# Substitutions in a nanobody designed against an HPt domain

The starting design was a 122-residue nanobody (VHH), modelled against an HPt domain-containing protein from Bacteroidota. All structures and outcomes here came from computation, and none from measurement. Numbering runs sequentially along each chain, without an antibody scheme.

Target sequence: MEYTIFKPEYLLSISGGDREIMAEIAGIFGNQVPEFLTGMKNLLKEEKYPELGLLAHKAKGSVTVLGMDETAKMLKEFELLAKGGEQKERYEGFIAVFEADSARVMEEVNDYLGKNI

Starting nanobody: QVQLQESGGGLVQAGDSLRLSCTTSGSISGIISVGWFRQAPGEEREFGASIGRNGNTNYADSVKGRFTISRDNAKNTVYLQMNSLKAEDTAVYYCAAYVLLPDVDFILKVYWGQGTQVTVSS

In silico complex, binder last:
């Protein structure tokens, strides 16, 4: 499987290459994604833009652990725009990209851990 | 909270060996791994080596074969044995402890030491 989103280098450095640790980290990320998505969608609906920016900031921290550099860059842009209440028409798109990237990275990480067990 | 104290830095000549120590204290039961990083002036902090809770190790290519990371659990101390030192190894060396945070907004908390200077003269 080609990895387009996952970059293992940071995960390897923080785990010492321990596969059980890497799997635990991946599992935590997988549990966070639905909560981030539900939170982002609710905050957008409620027009709570500064809070939406803070949540994008938190999601950025989580995606960084899996080396999702482009997703992190996108979430930083989302954070800054939402904090200023600017370009609101783009917010649904940012959330959709985060959802798609998160689903894909979970496939990539699971493939990575399955091949390297 | 986790506290980290590095020691063992100093001034040495190229070809010498040096052993760094990182002692952890505080709420240490949650630590999943400890790593050594280094930062030369004007450069970004660079990964050197790490040791996981189960003893697995990982090394940057630049230090493989010259550096060895090890752990003494009775002393809560992680060591970096640095052999065949080069001028390029001159940096501030930092240890880092990683703790999983499954019930918070971030996956991981990283605790850093204050750093210890290693200077390798030609």

The nanobody sat across a mostly helical surface. Its CDR2 met the target's G16–D18 loop, while its S33 and S50 hydrogen-bonded to the backbone of target I14 and S13, respectively. In CDR3, Y98 and L108 rested on target I14, L100 on I25 and its neighbours, and I107 on I28, F29, S62 and V65. Salt bridges joined nanobody R53 to target E24 and nanobody D105 to target K58.

Each variant was compared with the parent sequence, meaning the best design up to that point. All substitutions were in the nanobody.

## Variant 1: I32M, Y98N, F106Y

With I32M, Y98N and F106Y, predicted binding was far weaker. The original residues had touched target I21, I14 and the K58/G61 patch, respectively. Asparagine probably covered the nonpolar I14 poorly, but no reliable pose emerged, and the three effects could not be separated.

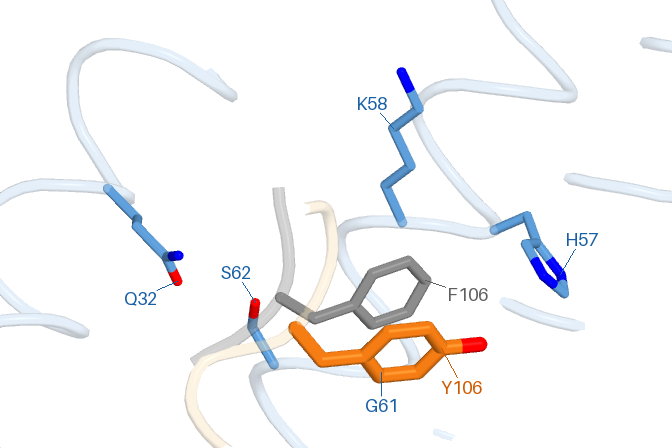
F106Y is shown near target K58 and G61, with the old side chain gray, the new one orange and target residues blue. Throughout, dashed lines are the polar contacts of just the one model drawn; the text goes by what most predictions agree on, which may be fewer bonds.

## Variant 2: Y98F

Y98F ranked better and entered the parent sequence. The CDR3 ring still lay against target I14, and nanobody L108 gained contact with target Y10, although V104 lost its backbone hydrogen bond to target Q32. A ring without a hydroxyl plausibly suited this hydrophobic spot better.

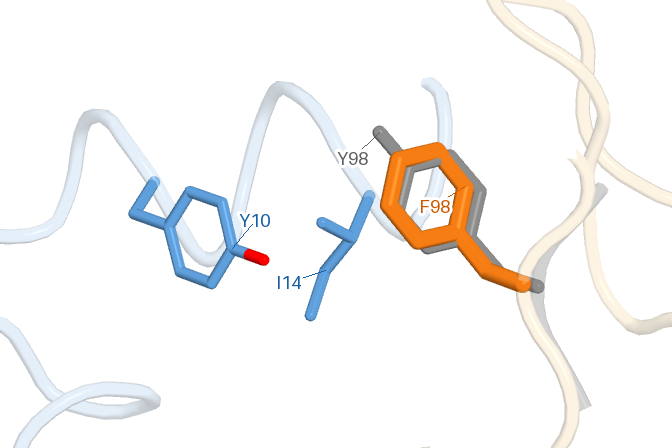
Y98F is shown with target Y10 and I14.

## Variant 3: L100W, I107W, V110S

The combination of L100W, I107W and V110S was strongly disfavored by the calculation, which found no dependable pose. L100 and I107 had fitted against the target helix bearing I28, whereas V110 had only grazed target Y10. Two bulky indoles may have overcrowded the helix face.

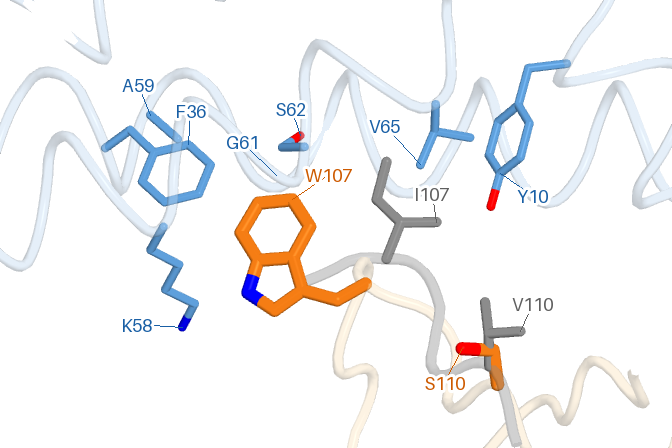
I107W and V110S are shown with target Y10, F36, S62 and V65.

## Variant 4: F98W

F98W made the modelled interface deteriorate sharply. Tryptophan kept the contact with target I14 and added a hydrogen bond to target Y10, but nanobody L108 lost its packing against that tyrosine. The larger ring may have disturbed its neighbours at a cost that one hydrogen bond could not repay.

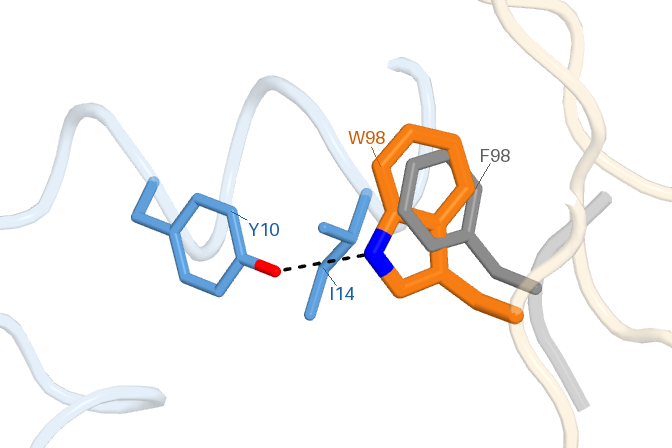
F98W is shown beside target Y10 and I14.

## Variant 5: N54V, F98H, L108H

Together, N54V, F98H and L108H ranked far worse, and the binding geometry became uncertain. Valine could not supply the side-chain hydrogen bond from CDR2 to target D18, and two polar histidines replaced the hydrophobic cover over target I14. Either loss could have contributed.

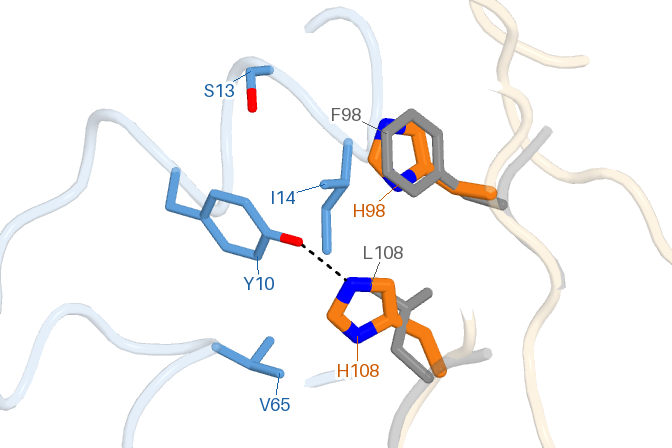
L108H and F98H are shown around target Y10 and I14.

## Variant 6: I32W, S50P, V104T

I32W, S50P and V104T were jointly predicted to be very harmful, and no credible pose remained. I32 had touched target I21, S50 had bonded to the target's S13 backbone, and V104 had brushed target Q32. Proline could not donate that bond, and tryptophan may have crowded I21.

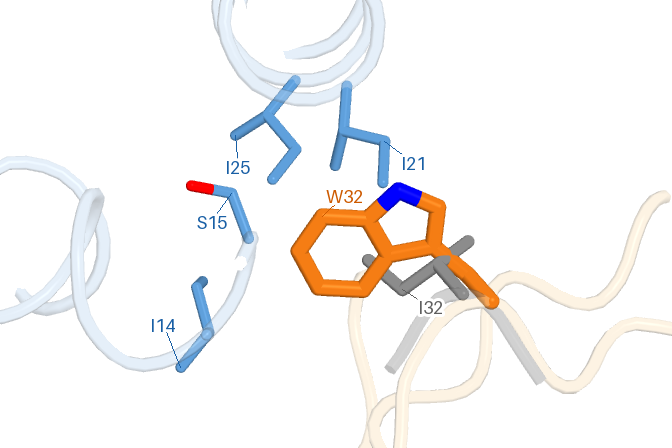
I32W is shown near target I21 and I25, with the variant laid onto the parent's pose.

## Variant 7: S33D, F98W, L108I

Predicted binding was much weaker with S33D, F98W and L108I, and the model settled on no trustworthy arrangement. All three positions had contacted target I14, with S33 bonding to its backbone. F98W had already been unfavorable alone, so little could be learned about the other two.

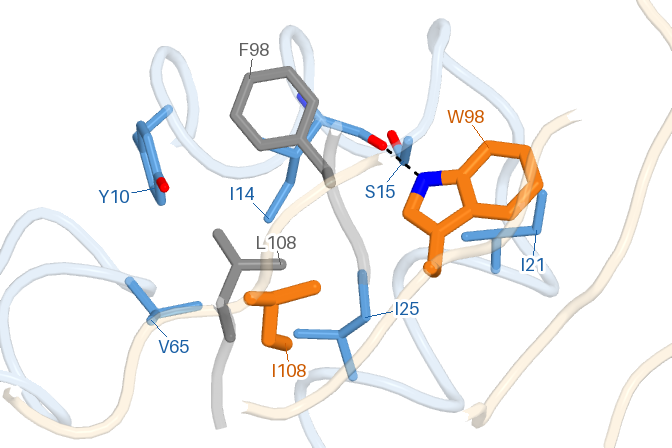
L108I and F98W are shown with target Y10, I14 and V65.

## Variant 8: S50A, L100F, L108V

The calculation heavily disfavored S50A, L100F and L108V as a set. Alanine removed the hydroxyl that bonded to target S13, phenylalanine added bulk beside target I25 and I28, and valine shortened the reach toward target Y10 and I14. Without a reliable pose, these remained only possible causes.

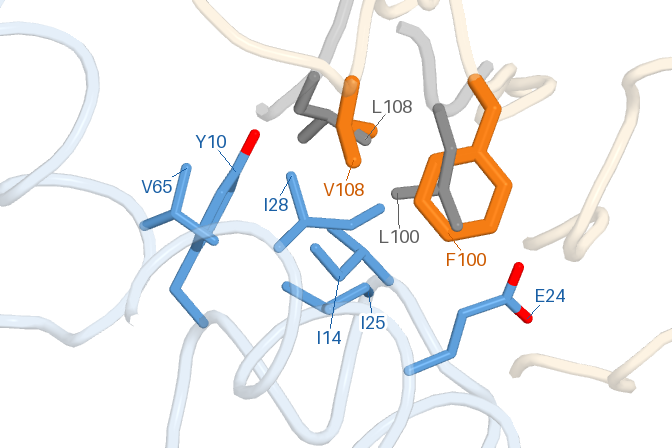
L100F and L108V are shown with target Y10, I14, I25 and I28.

## Variant 9: S50G, R53E, F106M

S50G, R53E and F106M gave a far worse ranking and no convincing complex. Besides removing the serine hydroxyl and the ring beside target K58, they reversed a charge. CDR2 residue R53 had paired with target E24, which a glutamate would be expected to repel.

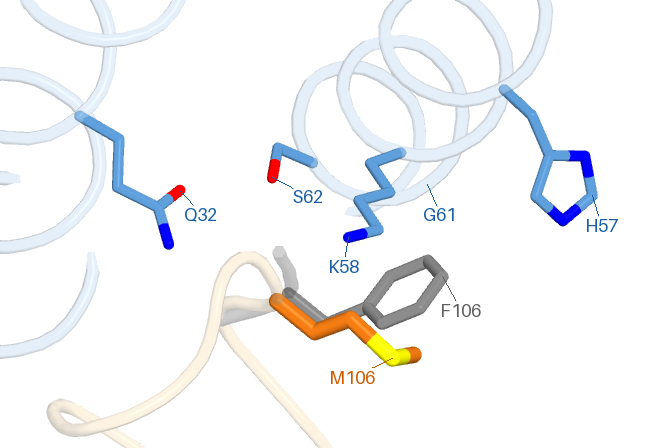
F106M is shown near target K58 and G61.

## Variant 10: S50G

S50G alone was predicted to be very harmful. The hydrogen bond to the target's S13 backbone vanished, and glycine merely skimmed target G16. Farther away, nanobody F106 lost contact with target K58, and L108 with target Y10. Serine apparently helped seat the whole nanobody, consistent with the poor showing of every variant that replaced it.

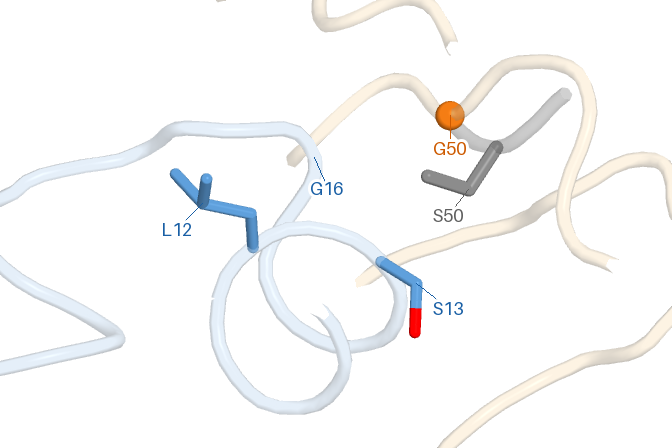
S50G is shown with target L12, S13 and G16.

## Variant 11: I32L, N56F, L108E

The modelled interface deteriorated greatly with I32L, N56F and L108E. L32 reached target I25 as well as I21, while nanobody L100 lost I25. F56 stayed against target D18. E108 hydrogen-bonded to target Y10 but left I14, so trading hydrophobic cover for a charge was a plausible, though unisolated, cause.

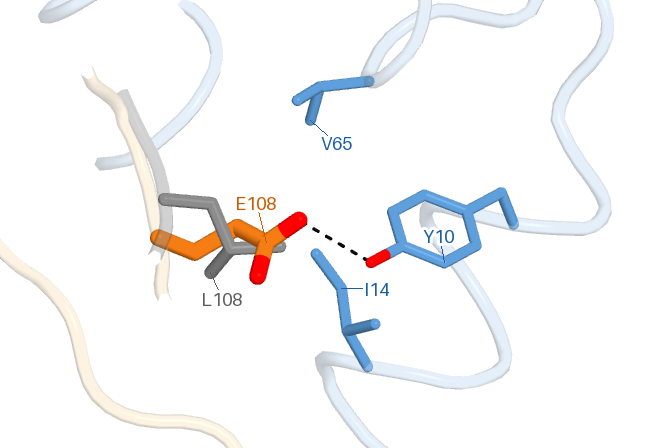
L108E is shown with target Y10, I14 and V65.

## Variant 12: I32V, N56S, F106A

I32V, N56S and F106A were favored by the calculation, and all three joined the parent sequence. The smaller V32 and S56 still touched target I21 and D18, respectively. A106 gave up target K58 and G61 and only brushed Q32.

Elsewhere, nanobody N54 gained a backbone hydrogen bond to target D18 and I107 reached target Q32, while R53 left target I21. Less bulk may have let the loops settle, but no substitution could be credited individually.

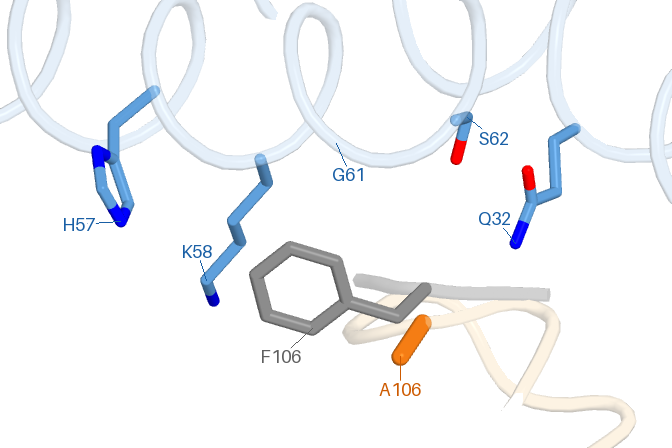
F106A is shown with target Q32, K58 and G61.

## Variant 13: N58Y

Predicted binding was stronger with N58Y, which was carried forward. Asparagine had touched target L12 and G16, and tyrosine added S13, probably because its flat ring covered more of the helix end. The gain came despite the loss of the salt bridge from nanobody R53 to target E24, the P102 packing on target I28 and the D103 backbone bond to target Q32.

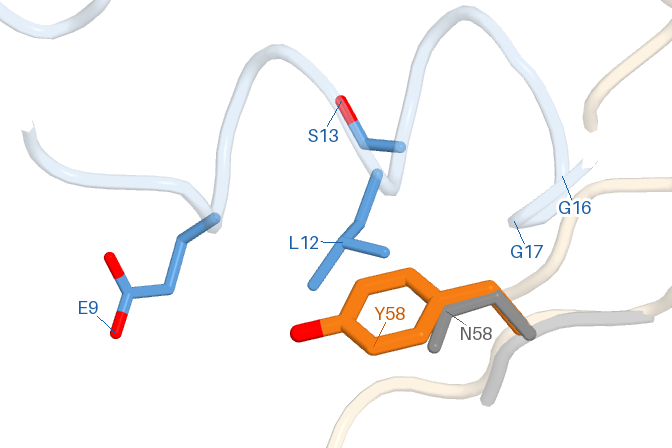
N58Y is shown beside target L12, S13 and G16.

## Variant 14: V104L

V104L was predicted to be harmless but no improvement, and was not retained. This CDR3 position exchanged a backbone hydrogen bond to target Q32 for packing against target E35. Nanobody D105 and I107 also lost packing on target K58 and I25, respectively, so gains and losses apparently cancelled.

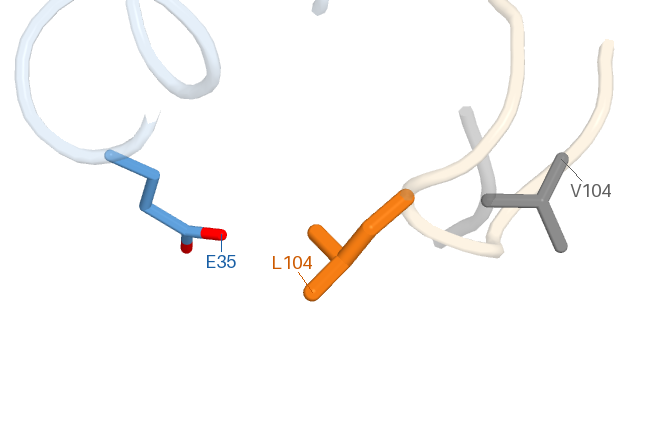
V104L is shown with target E35.

## Variant 15: P102R, D103G, V104L

The modelled interface improved with P102R, D103G and V104L, and this variant became the parent sequence. Proline had scarcely reached target I28, whereas arginine lay against it and formed a salt bridge with target E24. Position 103, previously without steady contact, made a backbone hydrogen bond to target Q32. L104 packed against target Q32, E35 and F36, and the packing losses of variant 14 recurred.

Because V104L alone had been neutral, the gain presumably required at least one of its partners. Replacing a rigid proline and adding a flexible glycine may have let the loop follow the helix more closely.

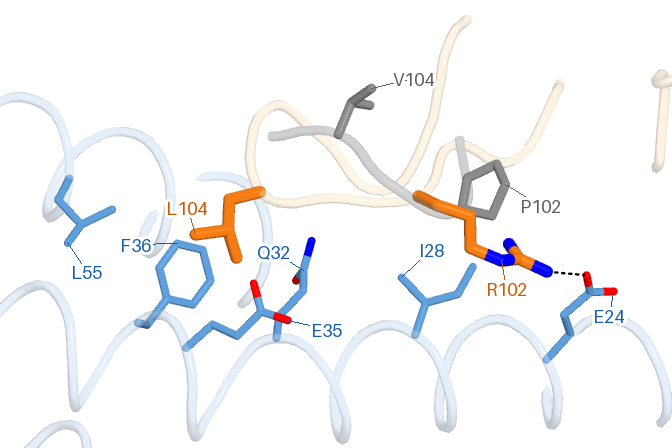
V104L and P102R are shown with target E24, I28, Q32, E35 and F36, with the old nanobody laid onto the new pose.

## Variant 16: I107E

I107E ranked worse. Isoleucine had nestled among target I28, F29, Q32, S62 and V65, whereas glutamate only grazed I28. Nanobody A106 picked up contact with I28, but R53 and N54 lost hydrogen bonds to target D18, and L100 left target I25. A carboxylate probably suited this largely nonpolar site poorly.

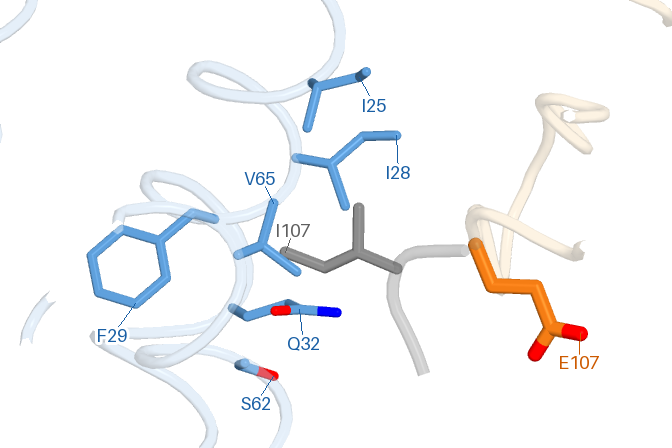
I107E is shown among target I28, F29, Q32, S62 and V65.

## Variant 17: D105I

D105I left predicted binding far weaker. The salt bridge to target K58 disappeared, and isoleucine found no steady partner. Although nanobody A106 gained target I28, R102 lost it, and backbone bonds from G103 to target Q32 and R53 to target D18 broke. The charge pair had probably helped hold CDR3 in place.

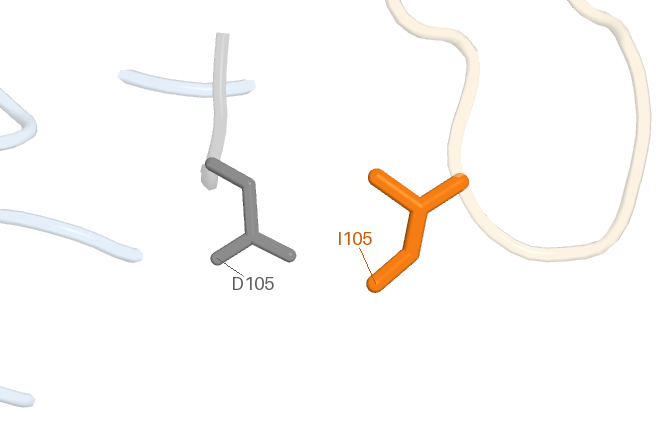
D105I is shown with the old nanobody laid onto the new pose and no target residue close enough to draw.

## Variant 18: I107G

I107G was strongly disfavored by the calculation. Glycine barely reached target I28 and Q32 and left F29, S62 and V65 altogether, while nanobody R53, R102 and G103 lost the same contacts as in variant 17. Together with I107E, this suggested that the site needed filling with a hydrophobic side chain.

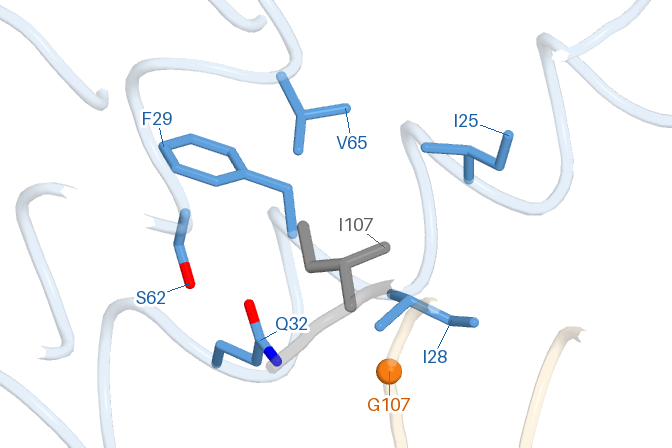
I107G is shown among target I28, F29, Q32, S62 and V65.

## The final design and the target's preferences

Variant 15 was the best design, ranking far better than the start and giving a confidently predicted interface. It carried I32V, N56S, N58Y, Y98F, P102R, D103G, V104L and F106A.

Final nanobody: QVQLQESGGGLVQAGDSLRLSCTTSGSISGIVSVGWFRQAPGEEREFGASIGRNGSTYYADSVKGRFTISRDNAKNTVYLQMNSLKAEDTAVYYCAAFVLLRGLDAILKVYWGQGTQVTVSS

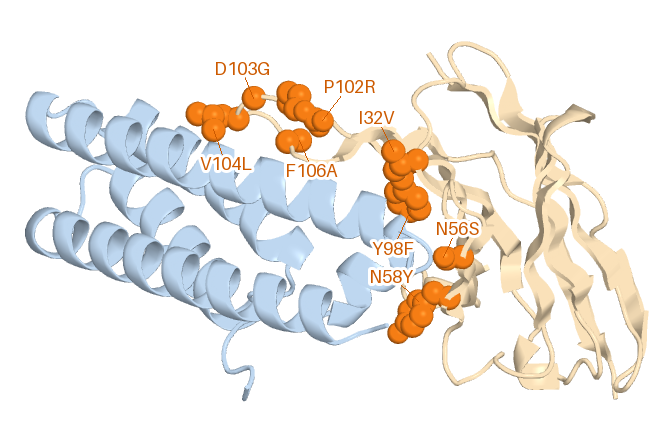
The final complex is shown with the target pale blue, the nanobody pale orange and side chains that differ from the start as orange spheres.

Single substitutions gave the clearest guidance. The predictions favored isoleucine at nanobody position 107 for the target's I28/F29/V65 patch, phenylalanine at 98 over target I14, and tyrosine at 58 against target L12, S13 and G16. They also favored two polar anchors: serine at 50 for the target's S13 backbone and aspartate at 105 for target K58.

Combined substitutions lent less direct support to leucines at nanobody positions 100 and 108, smaller residues at 32, 56 and 106, and an R102–G103–L104 segment along the target helix from E24 to F36. Nanobody S33 and N54 kept their hydrogen bonds to target I14 and D18, but neither was tested alone.

The predictions argued against removing either polar anchor, emptying or charging position 107, and enlarging position 98 to tryptophan. Overall, they favored well-fitted hydrophobic side chains on the target's helices, held in place by hydrogen bonds and complementary charges.